# Minibinder mutations against a putative sensory box protein

The target is a putative sensory box protein from Dehalococcoides mccartyi.

Target sequence: MQEEQSHINTDKSANPPVLNDWATTLLDAAPIAFYLLDKDLRVIEANAKGIEFLGKKSRSEVINRNIMDVAPGIPPIHIHSYKQILKTGIPKICPSIKAWPTVGENRYINSIRFPVRDGLGIIVTDITDQYKLERELKKIKPSLKSWLQPM

Starting binder: SLSREEIQREAARVGRQAVDVLSEIHEAQQAGDPGAEERIMRLVRRLNRLLTQLMDLQEEAQQ

Folding the sequences together gives this model.
Amino acid sequence: MQEEQSHINTDKSANPPVLNDWATTLLDAAPIAFYLLDKDLRVIEANAKGIEFLGKKSRSEVINRNIMDVAPGIPPIHIHSYKQILKTGIPKICPSIKAWPTVGENRYINSIRFPVRDGLGIIVTDITDQYKLERELKKIKPSLKSWLQPM
Amino acid sequence: SLSREEIQREAARVGRQAVDVLSEIHEAQQAGDPGAEERIMRLVRRLNRLLTQLMDLQEEAQQ
């Protein structure tokens, strides 16, 4: 389907990447995974980190697919949360949650979910290394963390 | 009534602001101070507005 990018508006497709692939081109500068879903939880946009986090190699494996199909291990509690945000328009911050199997074993993430138009934006940050380090510090020297906090 | 070129420049400006907001959210997550959650919520509302503007500009460019 190369022609639709070229033939709809060749100058537009070639010249203004900001408008055609803004999530891919603009949001790849950010150090986080980003997704935009429509009201039916289909992925409208995802940046490169978002595609990689889902274990996919290309945009075509993710875009226009239902998030439950591209990430089949998402626990129902999180799907319910997405639907609640779509219904209420109230963002939700979910720090330090365990990731599901499709992203790898023993991964931890921060997930921020918020409305965008009549759809849903999701920001995911993999915090596994930081989470595991903090947990190990608590086990060995509970008071050591107080020394790090004044920094 | 903006020209296509003006729409593209505005989208670039709004896009850069969205990237800055995403970076600020990331920094707030890393800082983890007691006020970080409230700060992230404000940043998320701003990000919602910026992303909405980008989608509107994209639709305007396509007519």

All structures and outcomes here are computed predictions of the interface, and none is a laboratory measurement.

## Step 1: L22F

L22F makes the design more likely to bind, by the model. In the binder's first helix, leucine touches target I32 and I123. Phenylalanine keeps both and reaches target L27, A30 and F34, probably filling this hydrophobic patch more completely. The pose shifts, bringing binder Q29 and I40 against target I112. This design becomes the template.

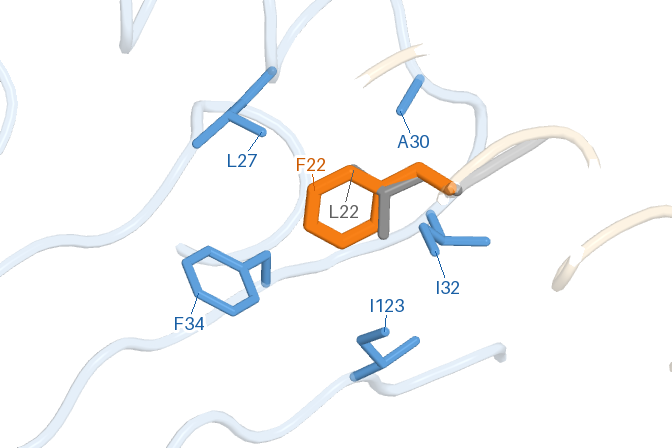
L22F beside target L27, A30, I32, F34 and I123, with the old side chain gray, the new one orange and target residues blue. In every panel, a dashed line is a polar contact in that particular model; the text follows the consensus of the predictions, so the two can differ.

## Step 2: A61L

A61L is predicted to be tolerated, with no gain. Near the end of the second helix, neither alanine nor leucine holds a steady target contact. Binder L54 loses target L19 and A23 at no apparent cost. The template stays.

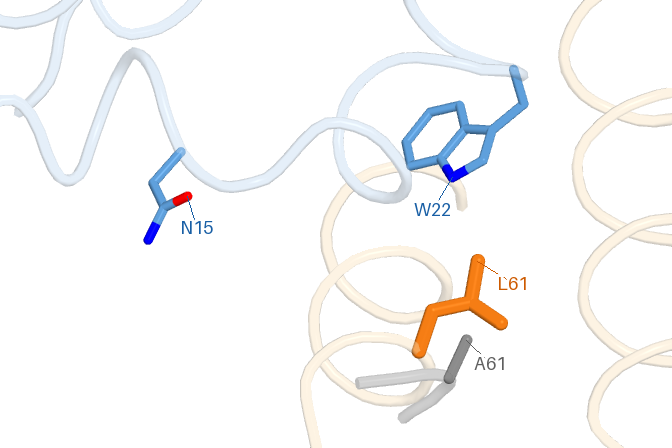
A61L with target N15 and W22.

## Step 3: F22W

F22W underperforms badly in silico. Where phenylalanine sits among hydrophobic target side chains, tryptophan leaves the model unable to place the binder with confidence. The larger ring may exceed the available space, though no reliable structure shows this. F22 stays.

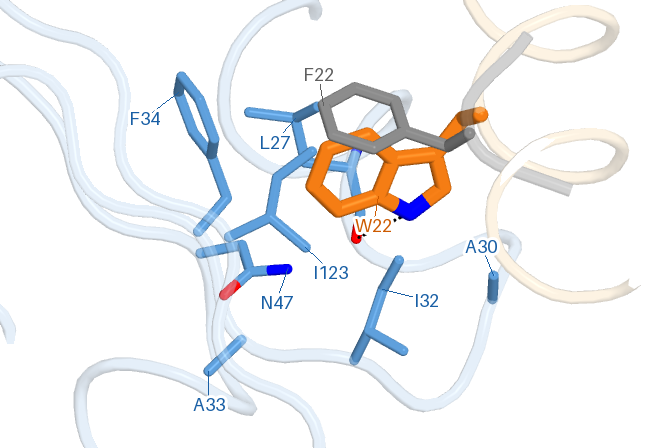
F22W with target residues including L27, I32, F34 and I123.

## Step 4: Q29N

With Q29N, the design is much less likely to bind, by the model. Glutamine in the first helix lies against target I112 and hydrogen-bonds to target T125. Asparagine, one carbon shorter, gives up both and bonds to target N110. An amide alone seems insufficient without glutamine's reach, and the mutation is dropped.

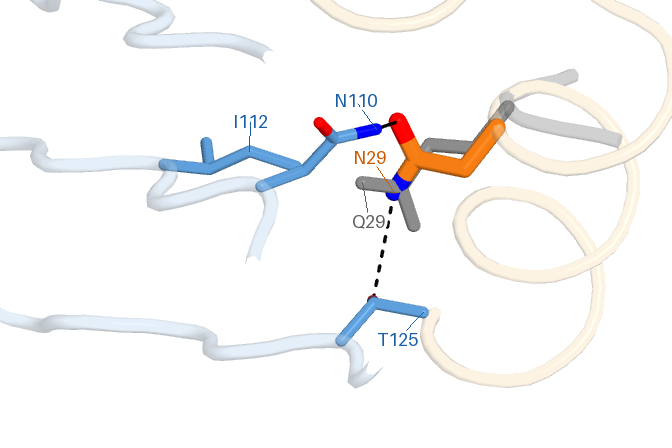
Q29N with target N110, I112 and T125.

## Step 5: Q29H

Q29H is predicted to be severely damaging. Histidine touches and hydrogen-bonds to target N110, leaving I112 and T125, while binder I40 also loses target I112. As with asparagine, a bond to N110 appears to be a poor substitute for glutamine's contacts. Q29 stays.

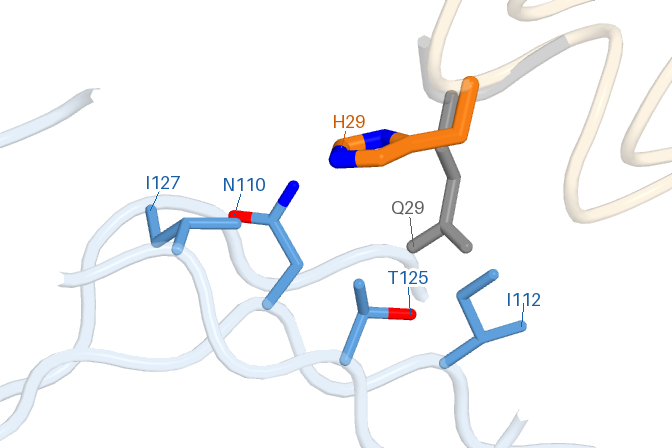
Q29H with target N110, I112, T125 and I127.

## Step 6: A11I + T52V + Q62L

This combination falls far below the template in silico. Binder A11 rests on target W22, which the bulkier isoleucine only grazes. Binder T52 lies against target R117, whereas valine, similar in shape but lacking the hydroxyl, makes only faint contact. At the binder's tail, L62 loses glutamine's slight touch on target P16 and P17. The pose shifts and binder V19 leaves target L26. No single mutation can be blamed, and none is kept.

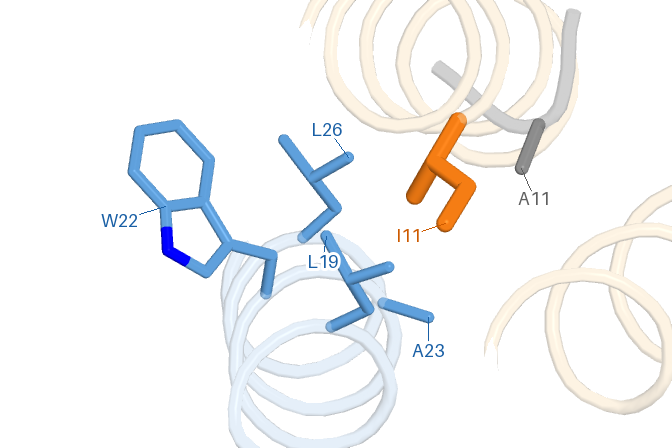
A11I with target L19, W22, A23 and L26.

## Step 7: F22W + E37A + M55Y

The model rates this design far less likely to bind. This time the binder's tryptophan touches the same target residues as phenylalanine. In the second helix, E37A weakens contact with target I93, and M55Y trades target V18 for V116 while keeping L36 and R117. Binder Q29 and I40 both leave target I112. Step 3 makes tryptophan a suspect, although its contacts here do not explain the drop. The template stays.

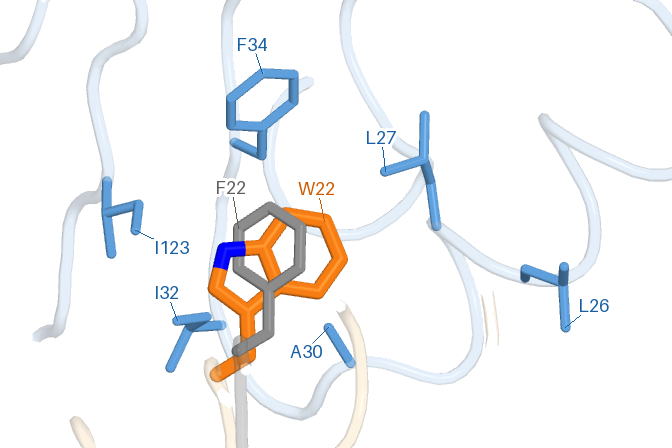
F22W with target L26, L27, A30, I32, F34 and I123.

## Step 8: L47F

L47F is predicted to be strongly damaging. Leucine in the second helix rests on target F114, and phenylalanine adds target L27, F34 and I123. Binder F22 already covers those added residues, so a second ring may crowd the patch. Binder I40 and L54 also lose contacts. L47 stays.

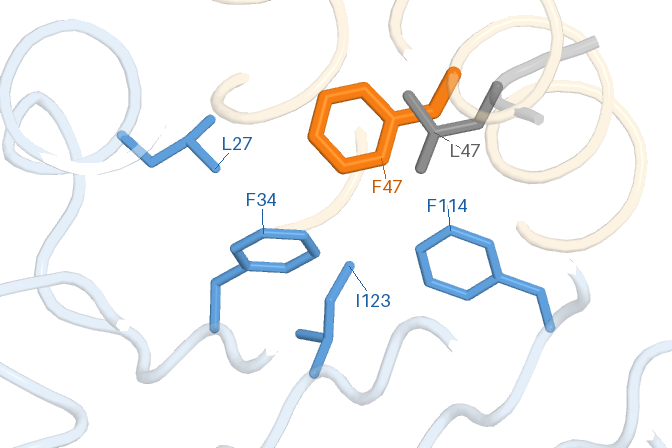
L47F with target L27, F34, F114 and I123.

## Step 9: Q8K + V44L + N48S

Together these mutations outperform the template in silico. Binder L44 keeps valine's contact with target F114 and exchanges P91 for I112, which binder I40 releases. Binder S48 retains asparagine's hydrogen bond to the target P115 backbone without pressing on that proline. Binder K8 loses glutamine's faint touch on target W22. The contacts do not reveal which mutation helps, and all three enter the new template.

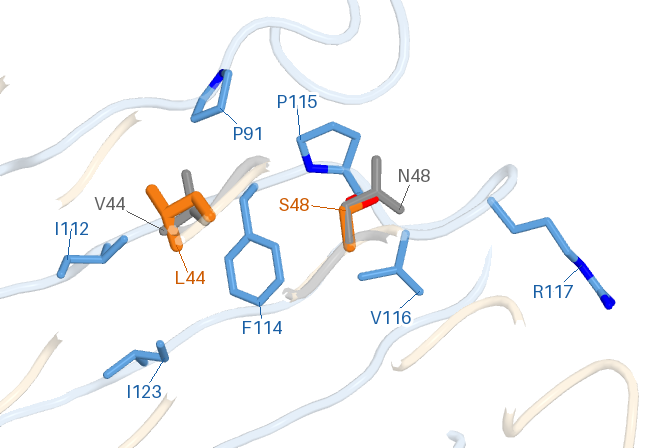
V44L and N48S with target residues including P91, I112, F114 and P115.

## Step 10: Q58S

Q58S leaves predicted binding about level. Late in the second helix, glutamine lies against target V18 and L19, while the short serine only brushes P17 and V18. Contact with this target loop appears to matter little, and the template is unchanged.

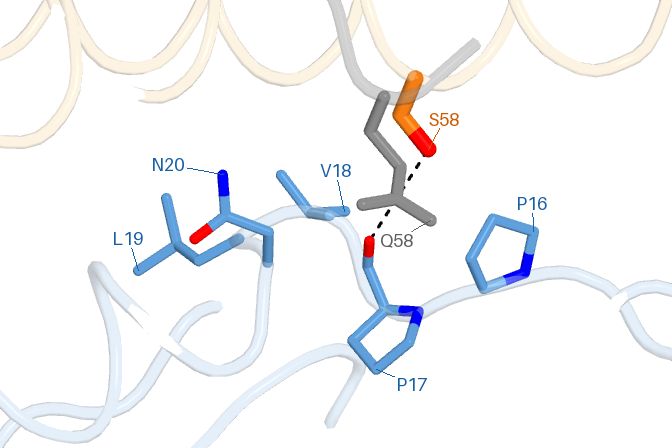
Q58S beside the target loop from P16 to N20.

## Step 11: E37D + L51F + Q62L

In silico, this set underperforms by a wide margin. Binder D37 keeps glutamate's contact with target I93, and position 62 still just grazes target P16. At binder position 51, phenylalanine keeps target F34 and V116 but swaps F114 for W22. Binder Q29 also loses its hydrogen bond to target T125. The ring may disturb how the helices sit, but its effect is not isolated. All three mutations are dropped.

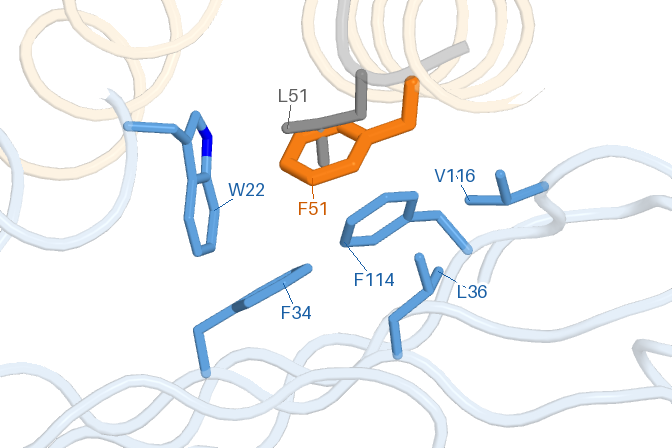
L51F with target W22, F34, L36, F114 and V116.

## Step 12: A12E + H26D + M55I

These mutations are predicted to be tolerated. Binder E12 reaches target W22, where alanine has no steady contact. Binder D26 keeps histidine's contacts with target P31 and I32, and binder I55 keeps methionine's with target L36 and R117. These positions seem to accept different side chains, but without a gain the template stays.

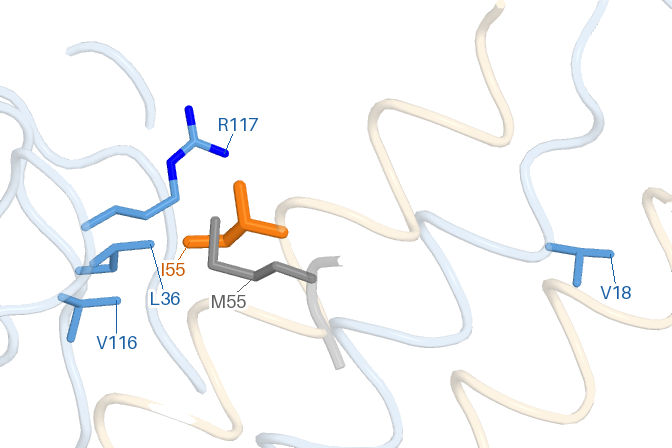
M55I with target V18, L36, V116 and R117.

## Step 13: E37I + L51V + Q62N

By the model, this design is about as likely to bind as the template. Binder I37 still touches target I93, suggesting that glutamate's charge is unnecessary. Binder V51 keeps target F34 and V116 and exchanges F114 for L36, so a smaller aliphatic residue appears to fit. Binder N62 only brushes the target, at P17 instead of P16. Nothing is carried forward.

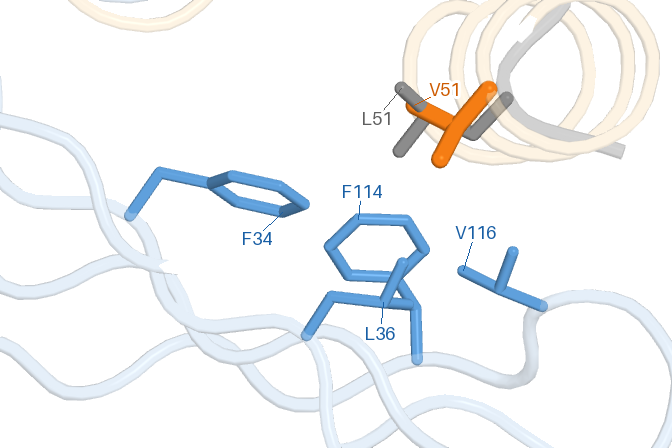
L51V with target F34, L36, F114 and V116.

## Step 14: R42A

R42A is neutral in silico. Neither side chain at this second-helix position holds a target contact, which probably explains why removing the charge matters so little. The template stays.

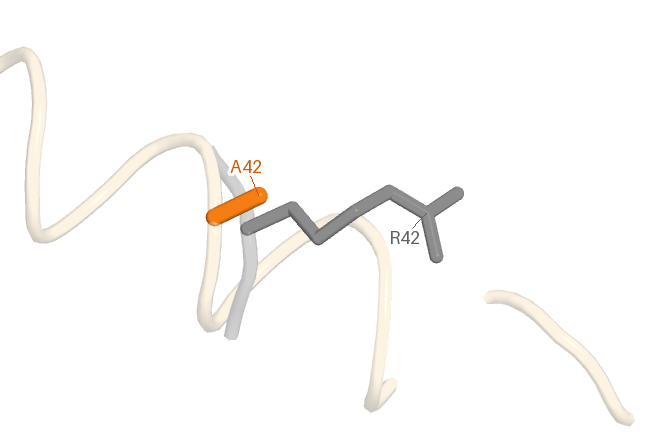
R42A, with no target residue near enough to draw.

## Step 15: A12I + F22L + L44V

The predicted effect of this trio is negligible. Binder I12 gains target W22, and binder V44 adds target P91 to I112 and F114. Leucine at binder position 22 loses target L27, I32 and F34, keeps I123 and picks up A30. Given step 1, a penalty might be expected. The other mutations may compensate, or the ring may matter less in this template, which is retained.

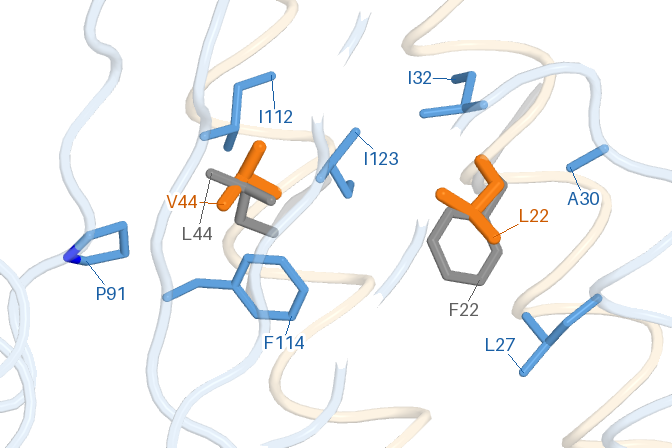
F22L and L44V with target residues including L27, I32, I112, F114 and I123.

## Step 16: G15E

G15E is predicted to be tolerated, without advantage. Glycine in the first helix has no steady target contact, and glutamate only skims target V18 and W22. Binder E37 loses target I93 with no evident penalty. The template stays.

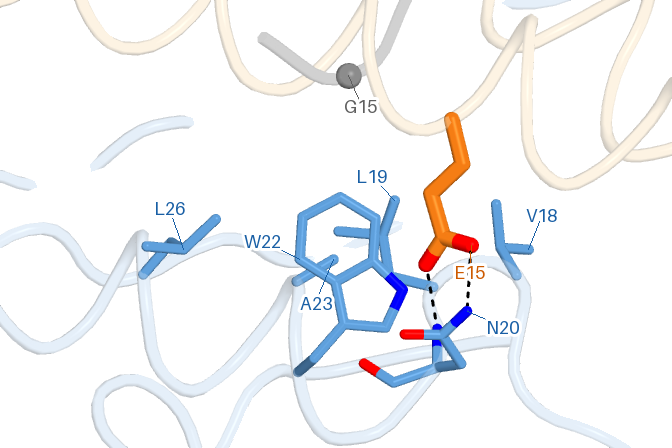
G15E with target residues including V18, L19 and W22.

## Step 17: L44V

L44V alone performs on a par with the template in silico. Valine keeps target I112 and F114 and adds P91, while binder Q29 and E37 lose target I112 and I93, respectively. The gain in step 9 therefore probably owes more to Q8K, N48S or both, which remain unseparated. L44 stays.

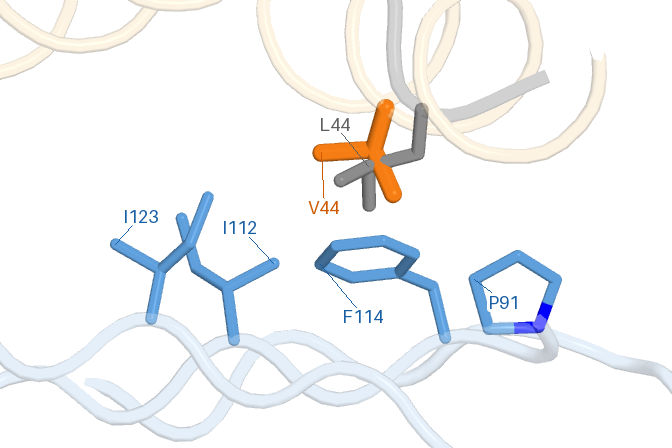
L44V with target P91, I112, F114 and I123.

## The resulting design

The best design is the template from step 9, carrying Q8K + L22F + V44L + N48S. By the model, it is far more likely to bind than the starting binder, and its interface is predicted with confidence.

Final binder: SLSREEIKREAARVGRQAVDVFSEIHEAQQAGDPGAEERIMRLLRRLSRLLTQLMDLQEEAQQ

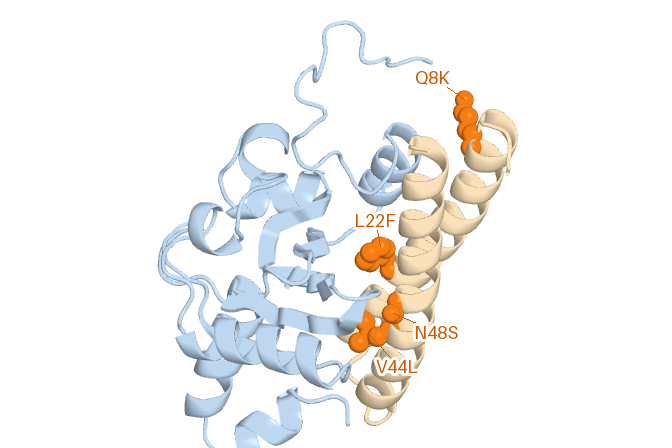
The final complex, with the target pale blue, the binder pale orange and side chains that differ from the start as orange spheres.

## What this target wants

The predictions favor a hydrophobic core of moderate bulk. Binder position 22 is best served by phenylalanine against target L27, I32, F34 and I123, although leucine is tolerated in one combination. Binder positions 44, 47 and 51 cover target I112, F114, F34 and V116 and suit aliphatic side chains: leucine at 47, and leucine or valine at 44 and 51.

Among polar contacts, the predictions favor glutamine at binder position 29, hydrogen-bonded to target T125. Binder S48 bonds to the target P115 backbone, and binder T52 to the target R117 backbone. Binder D56 and E59 form salt bridges with target R117, though neither is varied here. Binder positions 12, 15, 26, 42, 58 and 61 accept the substitutions tried with no predicted gain.

The mutations to avoid, by the model, are F22W, L47F, Q29N and Q29H. L51F is also suspect, though seen only in combination. A larger ring can touch more of this target and still make predicted binding much worse.